# Nanobody design against the helix and strand face of a DUF2249 protein

The nanobody covers a surface formed by one helix, a neighboring strand and nearby loops on a DUF2249 domain-containing protein from Actinomycetes. This face mixes leucines and aromatic rings with several glutamates. The sequence used here may be just one domain of the protein.

Target sequence: MKNLSILRRNTVMSLPISEKKGGCGCGHHNETPTLDARDLSPAIRHGAILGAIGQLQSGSSMDLIAPHNPLPLLEQVYELFGASVEITYVSEDPWTLNFAKS

Starting nanobody (VHH): QVQLQESGGGLVQAGGSLRLSCAASGNIDDILRMGWYRQAPGKEREFVASISHDGSTKYADSVKGRFTISRDNAKNTVYLQMNSLKPEDTAVYYCAVRVVQRSSRSPVGEYWGQGTQVTVSS

This is the structural model for those sequences.
Amino acid sequence: MKNLSILRRNTVMSLPISEKKGGCGCGHHNETPTLDARDLSPAIRHGAILGAIGQLQSGSSMDLIAPHNPLPLLEQVYELFGASVEITYVSEDPWTLNFAKS
Amino acid sequence: QVQLQESGGGLVQAGGSLRLSCAASGNIDDILRMGWYRQAPGKEREFVASISHDGSTKYADSVKGRFTISRDNAKNTVYLQMNSLKPEDTAVYYCAVRVVQRSSRSPVGEYWGQGTQVTVSS
């Protein structure tokens, strides 16, 4: 079977048997991990996002989906990581940003 | 890009007041923070005051109670009201702004003014 292009986000919970197996090394897939913060509790959202960004390996990146333009987060990322994390706006509806560790 | 226009510096006697202004213009989608730094001859540049996008302020201990930072969001302008000036406040004062430019390759950037001289005579 193939159809990796058919695998949807709404099937992600059943799909990532292969994503769980997609560890580093051989068999690498060119995926950008995504954190959808719209469903995170406000009490933990900020820390979860900063923790995920802080654990990125050099040369890796992640996407963040946010309920609003995350200006407070952007200032903290800038202050904590400076040039070691590049920020890119991917889209504005929904607000989606990429964070790349250099 | 982003241009900063500073004004309000000059010579003043101790105990006097000055008001600095810094207007940011150009390709700015959002302003995260605006602030003031200063550098006296032979010394390192030091923080004076800043104001964030939500209006919260920070001050260096040496200026608390004498200096007040404020901003006009409609004009992208930051102000520094400097009261009870002392000779040790003599320095070049620099405006700094941290902005978001969403279409930029590096959307979060920091820009600095050319500096304005404040001289406080005794």

All complex structures and binding effects described here are computed, not measured. Residues are numbered sequentially along each chain, without an antibody numbering scheme. Each design mutates the reference, which is the best nanobody so far, and is compared with it.

## CDR1 and CDR2 near the start of the helix

The first design carries p.Asp30Leu in CDR1. In the starting nanobody, Asp30 hydrogen-bonds to target Asn69 and rests against target Leu71. The mutation is computed to be strongly unfavorable and is dropped. No reliable placement of the nanobody emerges, so the leucine's contacts are unknown. A leucine side chain cannot hydrogen-bond, and one possible reading is that this position needs a polar group in the starting pose.

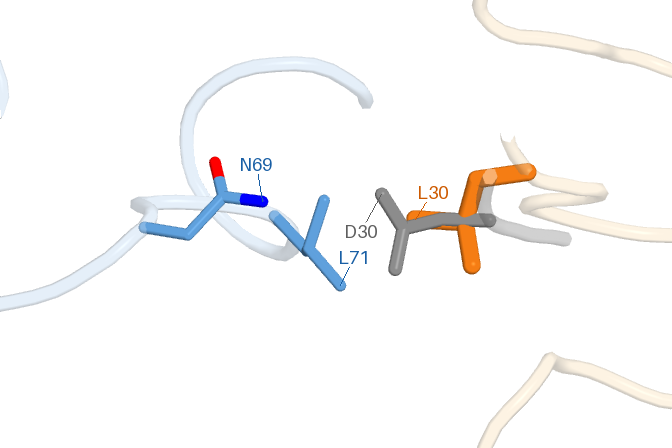
Close-up of p.Asp30Leu, with the old side chain in gray, the new one in orange, and target Asn69 and Leu71 in blue. These views use one predicted model apiece and draw its polar contacts as dashes; a bond that most other predictions lack is treated as absent in the text.

The next design pairs p.Asp30Tyr with p.His53Tyr. It replaces the same aspartate beside target Asn69 and Leu71, along with a CDR2 histidine that lies against target Pro72. The pair comes out behind in the prediction, and the reference stands. Binder Tyr30 keeps a hydrogen bond to Asn69 and touches Leu71, Tyr53 still meets Pro72, and binder Arg102 gains packing against target Glu92. These contacts do not explain the setback, which cannot be assigned to either tyrosine alone.

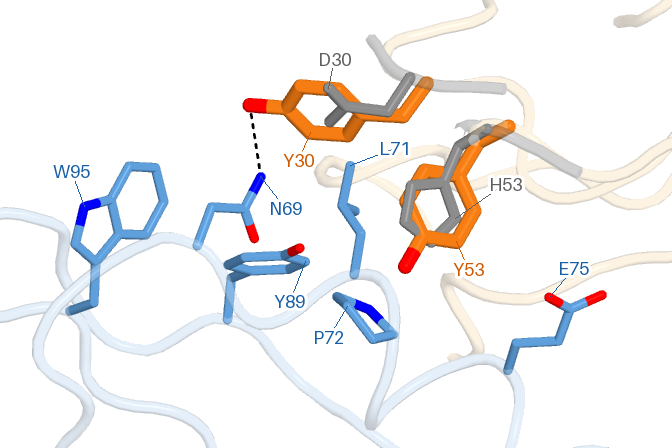
Close-up of p.Asp30Tyr and p.His53Tyr, with target residues including Asn69, Leu71, Pro72 and Glu75.

Another design combines p.Leu32Gly in CDR1 with p.Arg105Gln in CDR3. Binder Leu32 sits against Leu71 and Glu75 of the target helix, while Arg105 only grazes target Ile87. This nanobody is predicted to bind far more weakly, and neither mutation is kept. Its modelled position is too uncertain to read contacts from. Glycine is the likelier cause, since it removes a hydrophobic side chain and loosens the loop, but the two mutations are not tested separately.

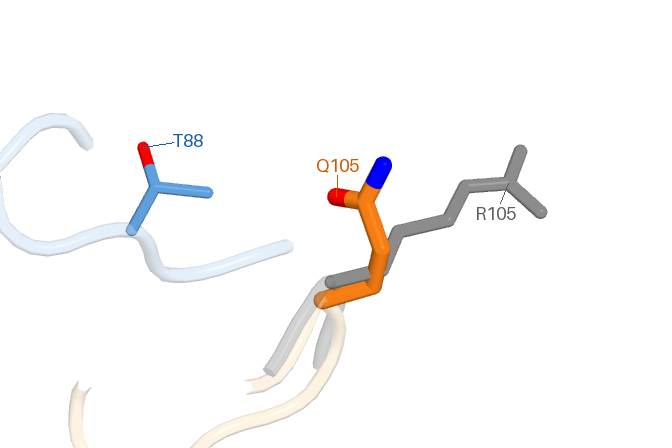
Close-up of p.Arg105Gln with target Thr88.

## The base of CDR3 and the acidic side of the helix

The mutation p.Gly109Arg changes a CDR3 glycine that has no consistent contact with the target. The predicted effect is positive, and this design becomes the reference. Arg109 has no consistent contact either, although binder His53 now reaches target Leu71. Direct contacts therefore offer little explanation. Replacing a flexible glycine may restrict the loop to a useful shape.

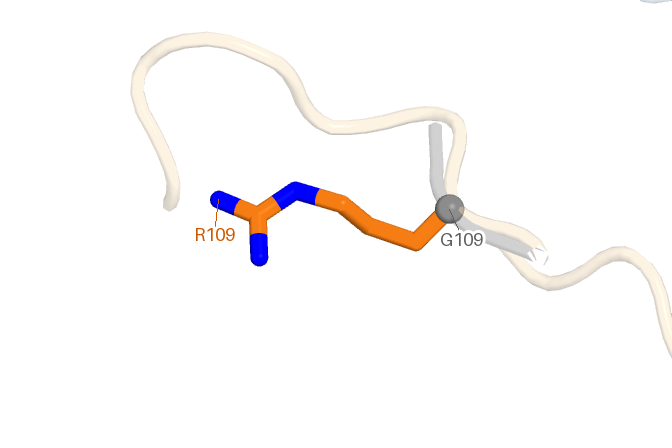
Close-up of p.Gly109Arg, with the old binder laid onto the new pose and no target residue near enough to draw.

In CDR2, p.Ser52Arg replaces a serine that makes only glancing contact with target Glu75. The design is inferior by the score and is set aside. Arg52 forms a salt bridge with Glu75, but binder Glu110 loses its packing against target Tyr78. The new ion pair may not repay the cost of fitting and partly desolvating a long, charged side chain where a small one sat.

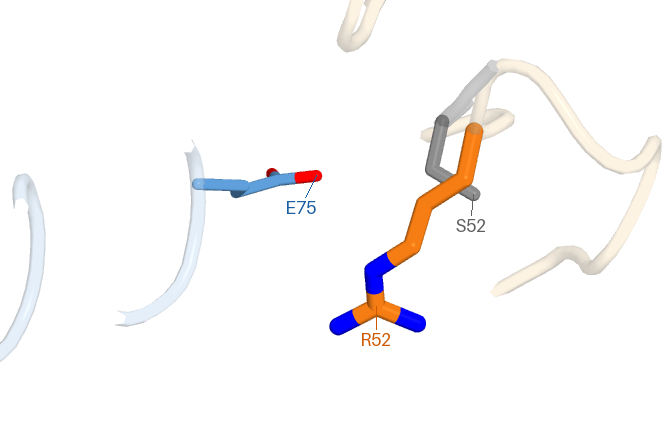
Close-up of p.Ser52Arg with target Glu75.

With p.Arg98Leu, the change falls on a CDR3 arginine that forms salt bridges with target Glu75 and Glu79 and leans on target Tyr78. The design comes out ahead in the prediction, so Leu98 joins Arg109 in the reference. The leucine lies against Glu75 and Tyr78, and the nanobody shifts on the target. Binder Leu32 now reaches target Leu74, binder Ser52 hydrogen-bonds to Glu75, and binder Val108 meets target Ile87.

In exchange, the binder gives up the hydrogen bond from its Asp30 to Asn69, the salt bridge from its Arg33 to Glu75, and the contact of its His53 with Pro72. A plausible inference is that a nonpolar side chain suits the space beside the Tyr78 ring and lets neighboring hydrophobic residues settle in. Salt bridges on a protein surface compete with water and can be worth less than such packing.

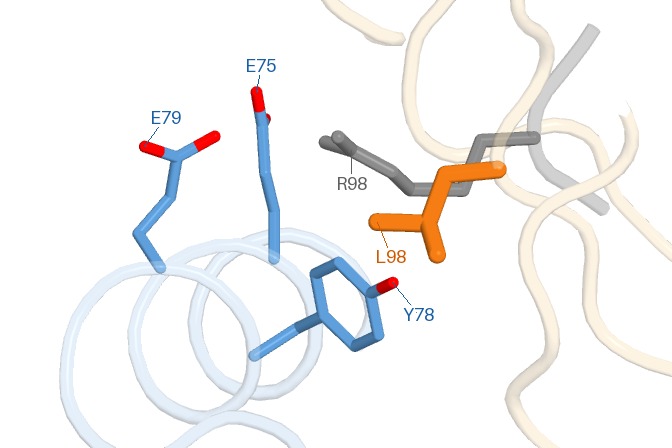
Close-up of p.Arg98Leu with target Glu75, Tyr78 and Glu79.

## CDR3 along the target strand

One design introduces p.Arg105Pro and p.Pro107Ala together. In the reference, Arg105 has no stable partner on the target, while Pro107 lies across target Ile87, Thr88 and Tyr89. The double mutant is predicted to bind more tightly, and both mutations are carried forward. Pro105 hydrogen-bonds through its backbone to Thr88, and Ala107 forms a backbone-to-backbone hydrogen bond with Ile87 while still touching Tyr89. Binder Ser106 and Val108 gain contacts with target Glu86 and Leu74, respectively.

Proline lacks a backbone NH, so alanine at 107 supplies a donor that could pair with the strand, while proline at 105 may stiffen the loop. Either or both could account for the gain.

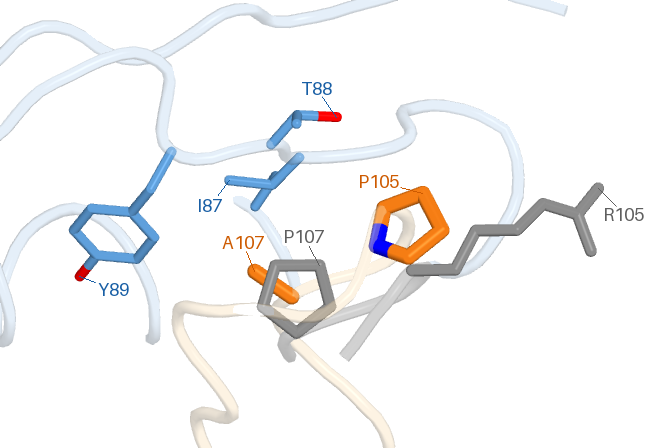
Close-up of p.Pro107Ala and p.Arg105Pro with target Ile87, Thr88 and Tyr89.

The mutation p.Pro105Leu replaces the new proline, whose backbone bonds to target Thr88. Predicted binding is about the same, and the reference keeps Pro105. Leucine makes the same hydrogen bond, which suggests that the proline ring is not needed to hold it in place.

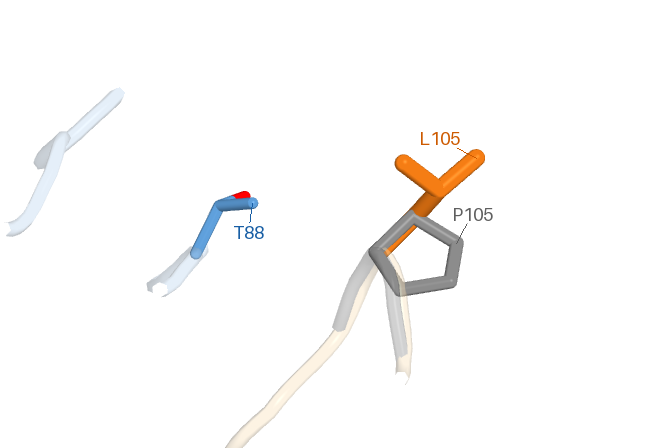
Close-up of p.Pro105Leu with target Thr88.

At the same position, p.Pro105Ile substitutes a beta-branched residue for the proline bonded to target Thr88. The design comes out level in the prediction and is not adopted. The backbone bond again persists, so the main chain appears to matter more here than the shape of the side chain.

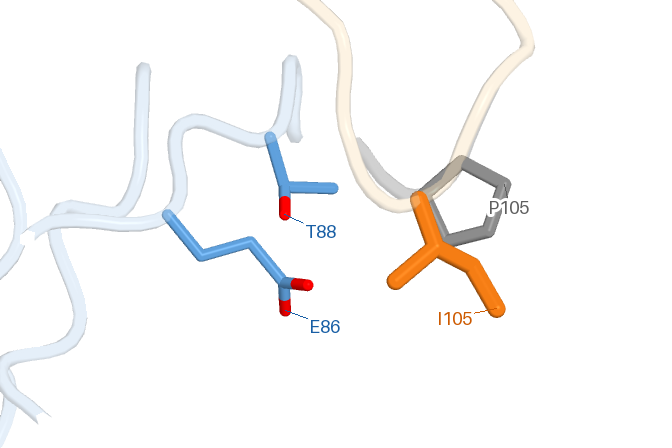
Close-up of p.Pro105Ile with target Glu86 and Thr88.

## The hydrophobic patch between helix and strand

Binder Val108 nestles against target Leu74, Tyr78 and Ile87, and p.Val108Glu puts a carboxylate in its place. The predicted effect is negative, so valine stays. Glu108 touches the same residues, and binder Arg33 and Ala107 gain contacts with Tyr78 and Ile87, respectively. The likely cost is that of holding a charge among largely nonpolar side chains, on a face that is already acidic.

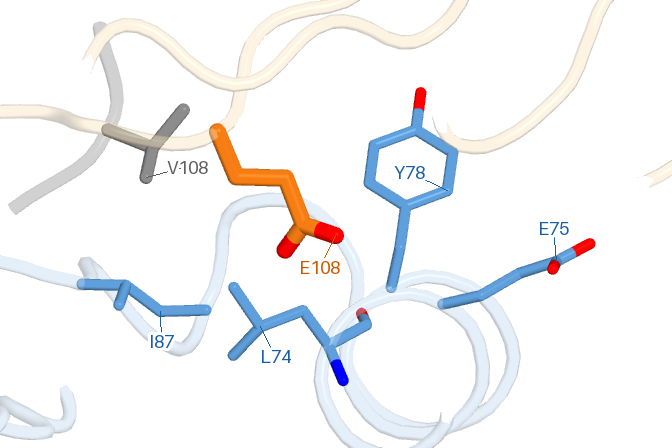
Close-up of p.Val108Glu with target Leu74, Glu75, Tyr78 and Ile87.

The mutation p.Val100Thr alters a CDR3 valine that rests on target Tyr89. It is computed to be roughly neutral, and the reference is unchanged. Threonine has nearly the same shape as valine and keeps the contact with the ring, which probably explains why its hydroxyl is tolerated.

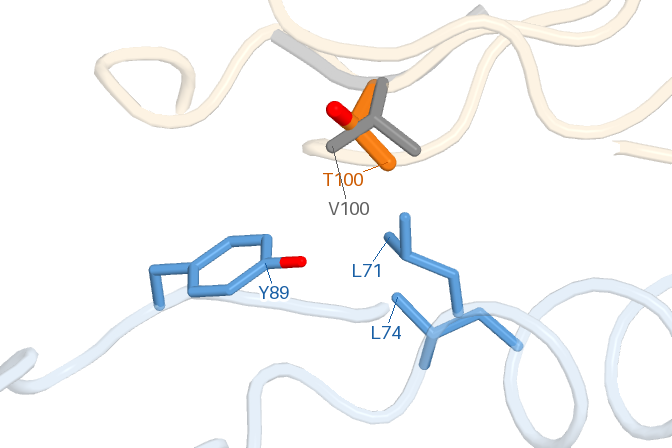
Close-up of p.Val100Thr with target Leu71, Leu74 and Tyr89.

## The target loop at Glu92 and Trp95

In CDR3, p.Arg102Phe replaces an arginine that lies against target Tyr89 and Trp95 and forms a salt bridge with target Glu92. The design is predicted to bind more weakly and is discarded. Phe102 retains only the contact with Tyr89. Arginine seems suited to this site because its long chain and flat guanidinium group can lie on aromatic rings while its charge pairs with the glutamate.

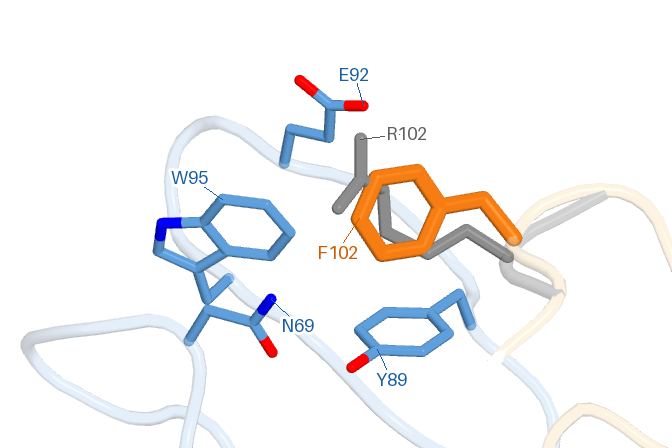
Close-up of p.Arg102Phe with target Asn69, Tyr89, Glu92 and Trp95.

A related design combines p.Leu98Glu with p.Arg102Tyr. In the reference, Leu98 touches target Tyr78, and Arg102 engages target Tyr89, Trp95 and Glu92. The combination is computed to be unfavorable, and neither mutation is retained. Glu98 still meets Tyr78, while Tyr102 contacts both Tyr89 and Trp95 and hydrogen-bonds to target Asn69, but has no salt bridge. Target Glu75 gains a salt bridge with binder Arg33 and a backbone hydrogen bond from binder His53, and binder Glu110 loses its hydrogen bond to Tyr78. The missing ion pair with Glu92 and the new negative charge near the acidic helix are both plausible causes, and this design cannot separate them.

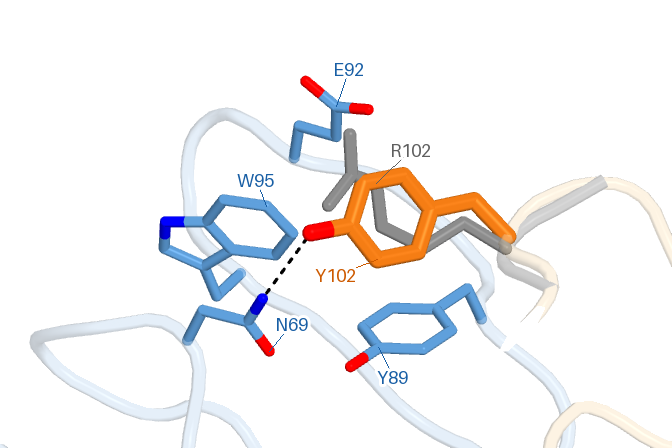
Close-up of p.Arg102Tyr with target Asn69, Tyr89, Glu92 and Trp95.

## The helix face and the rim of the interface

Back in CDR1, p.Leu32Ile changes the branching of a side chain that touches target Leu71, Leu74 and Glu75. The design is about equal by the score, and Leu32 remains. Ile32 keeps only the Glu75 contact, and binder Val108 loses target Tyr78. Meanwhile, binder Asp30 regains its hydrogen bond to target Asn69, and binder Arg33 its salt bridge with Glu75. The recovered polar contacts may offset the lost packing.

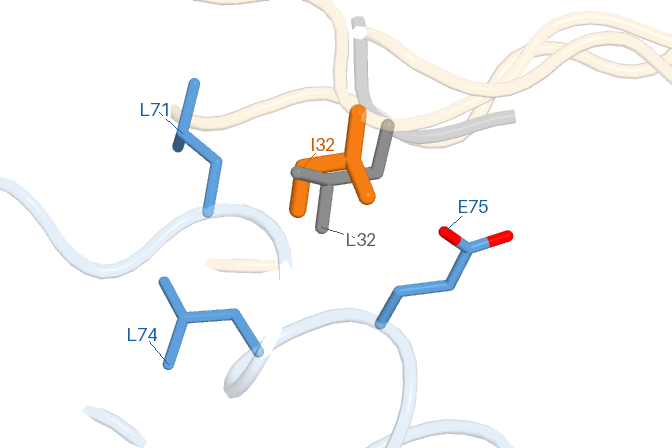
Close-up of p.Leu32Ile with target Leu71, Leu74 and Glu75.

The pair p.His53Asn and p.Ser104Asn changes a CDR2 histidine resting on target Leu71 and a CDR3 serine that just brushes target Thr88. The prediction shows no clear difference, so the reference holds. Asn53 only skims Leu71, and Asn104 finds no lasting partner. Both original side chains probably contribute little, unless the two effects cancel.

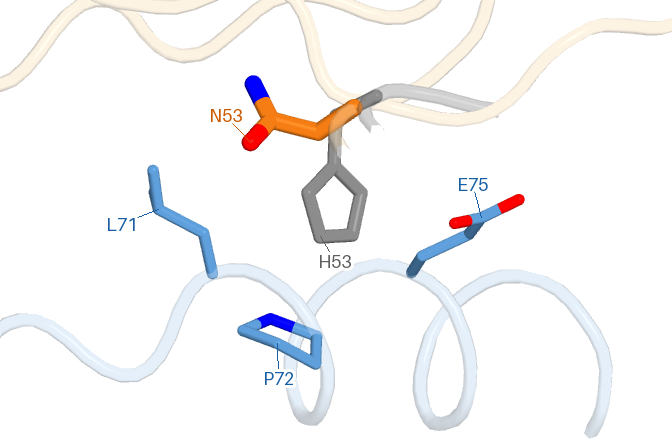
Close-up of p.His53Asn with target Leu71, Pro72 and Glu75.

Within CDR3, p.Ser106Asn accompanies p.Arg109Gln. Binder Ser106 lies against target Glu86, while Arg109 has no regular contact with the target. The predicted effect is about neutral, and the pair is not carried forward. Asn106 stays against Glu86, Gln109 likewise lacks a partner, and binder Arg102 loses its contact with target Trp95. The result hints that the earlier gain at 109 owes more to replacing glycine than to adding positive charge.

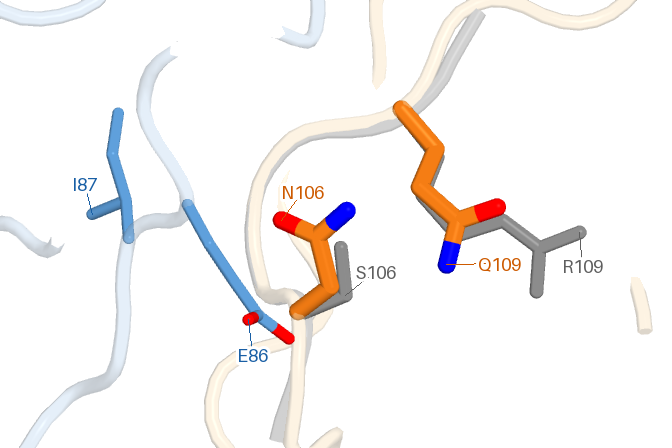
Close-up of p.Ser106Asn and p.Arg109Gln with target Glu86 and Ile87.

Another design joins p.Arg33Asn with p.Pro105Ser. In the reference, Arg33 of CDR1 forms a salt bridge with target Glu79, and the Pro105 backbone bonds to target Thr88. This nanobody is predicted to bind about as tightly as the reference, which is retained. Asn33 hydrogen-bonds to target Glu75, and Ser105 preserves the bond to Thr88. The salt bridge thus appears replaceable by a neutral polar contact, at least in this pairing.

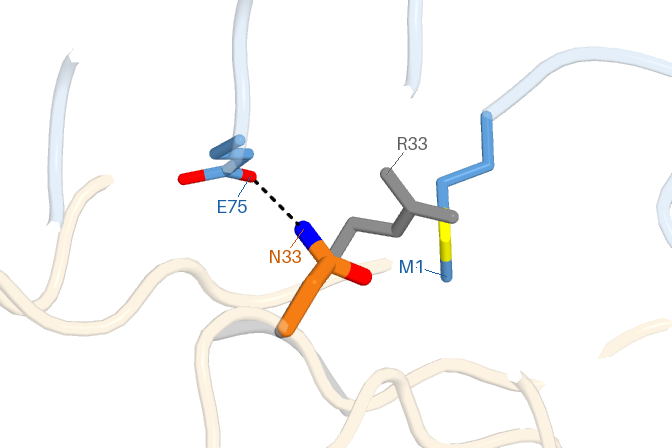
Close-up of p.Arg33Asn with target Met1 and Glu75, the old binder being laid onto the new pose.

The mutation p.Ser106Gln lengthens the CDR3 side chain that sits against target Glu86. The design comes out about even in the prediction, and serine is kept. Gln106 maintains that contact and adds hydrogen bonds to the backbone of target Val85 and Ile87. These may do no more than repay the cost of displacing water and ordering a flexible side chain.

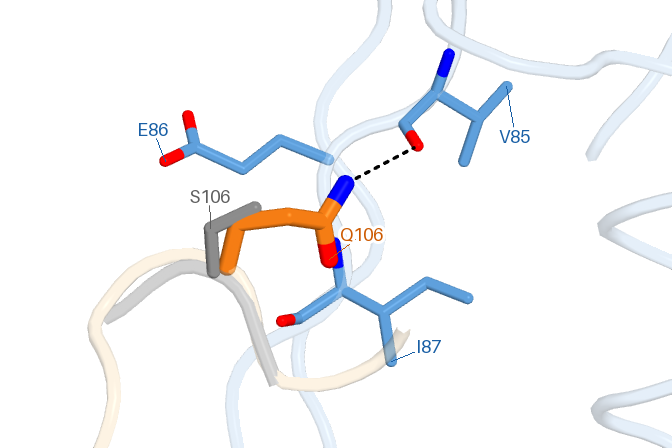
Close-up of p.Ser106Gln with target Val85, Glu86 and Ile87.

## The whole interface

The best design overall carries p.Arg98Leu, p.Arg105Pro, p.Pro107Ala and p.Gly109Arg, all in CDR3. It comes out far ahead of the starting nanobody in the prediction, and its interface is modelled with confidence.

Final nanobody: QVQLQESGGGLVQAGGSLRLSCAASGNIDDILRMGWYRQAPGKEREFVASISHDGSTKYADSVKGRFTISRDNAKNTVYLQMNSLKPEDTAVYYCAVLVVQRSSPSAVREYWGQGTQVTVSS

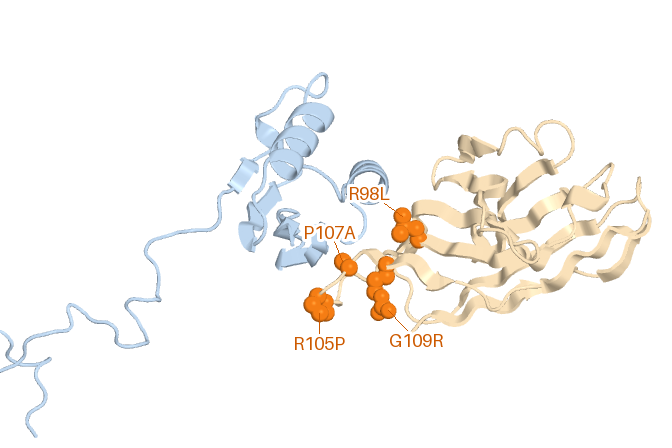
The whole final complex, with the target in pale blue, the binder in pale orange, and side chains that differ from the start as orange spheres.

The predictions favor a binder with a nonpolar center: Leu98 on target Tyr78, Val108 among target Leu74, Tyr78 and Ile87, and leucine or isoleucine at 32 against the helix. Valine or threonine at 100 suits target Tyr89. Along the strand, they favor backbone hydrogen bonds from binder Ala107 to target Ile87 and from binder position 105, where several side chains serve, to target Thr88. At binder position 102 they prefer arginine, which combines aromatic packing with a salt bridge to target Glu92. Binder positions 33, 53, 104, 106 and 109 tolerate the asparagine or glutamine substitutions tried there.

The predictions disfavor leucine at binder position 30, arginine at 52 or 98, phenylalanine at 102, glutamate at 108 and glycine at 109. Glycine at 32, glutamate at 98 and tyrosine at 30, 53 or 102 are also suspect, though each appears only in a double mutant. Although this face is acidic, extra salt bridges to its helix are less promising in these models than well-fitted hydrophobic packing and backbone pairing with its strand.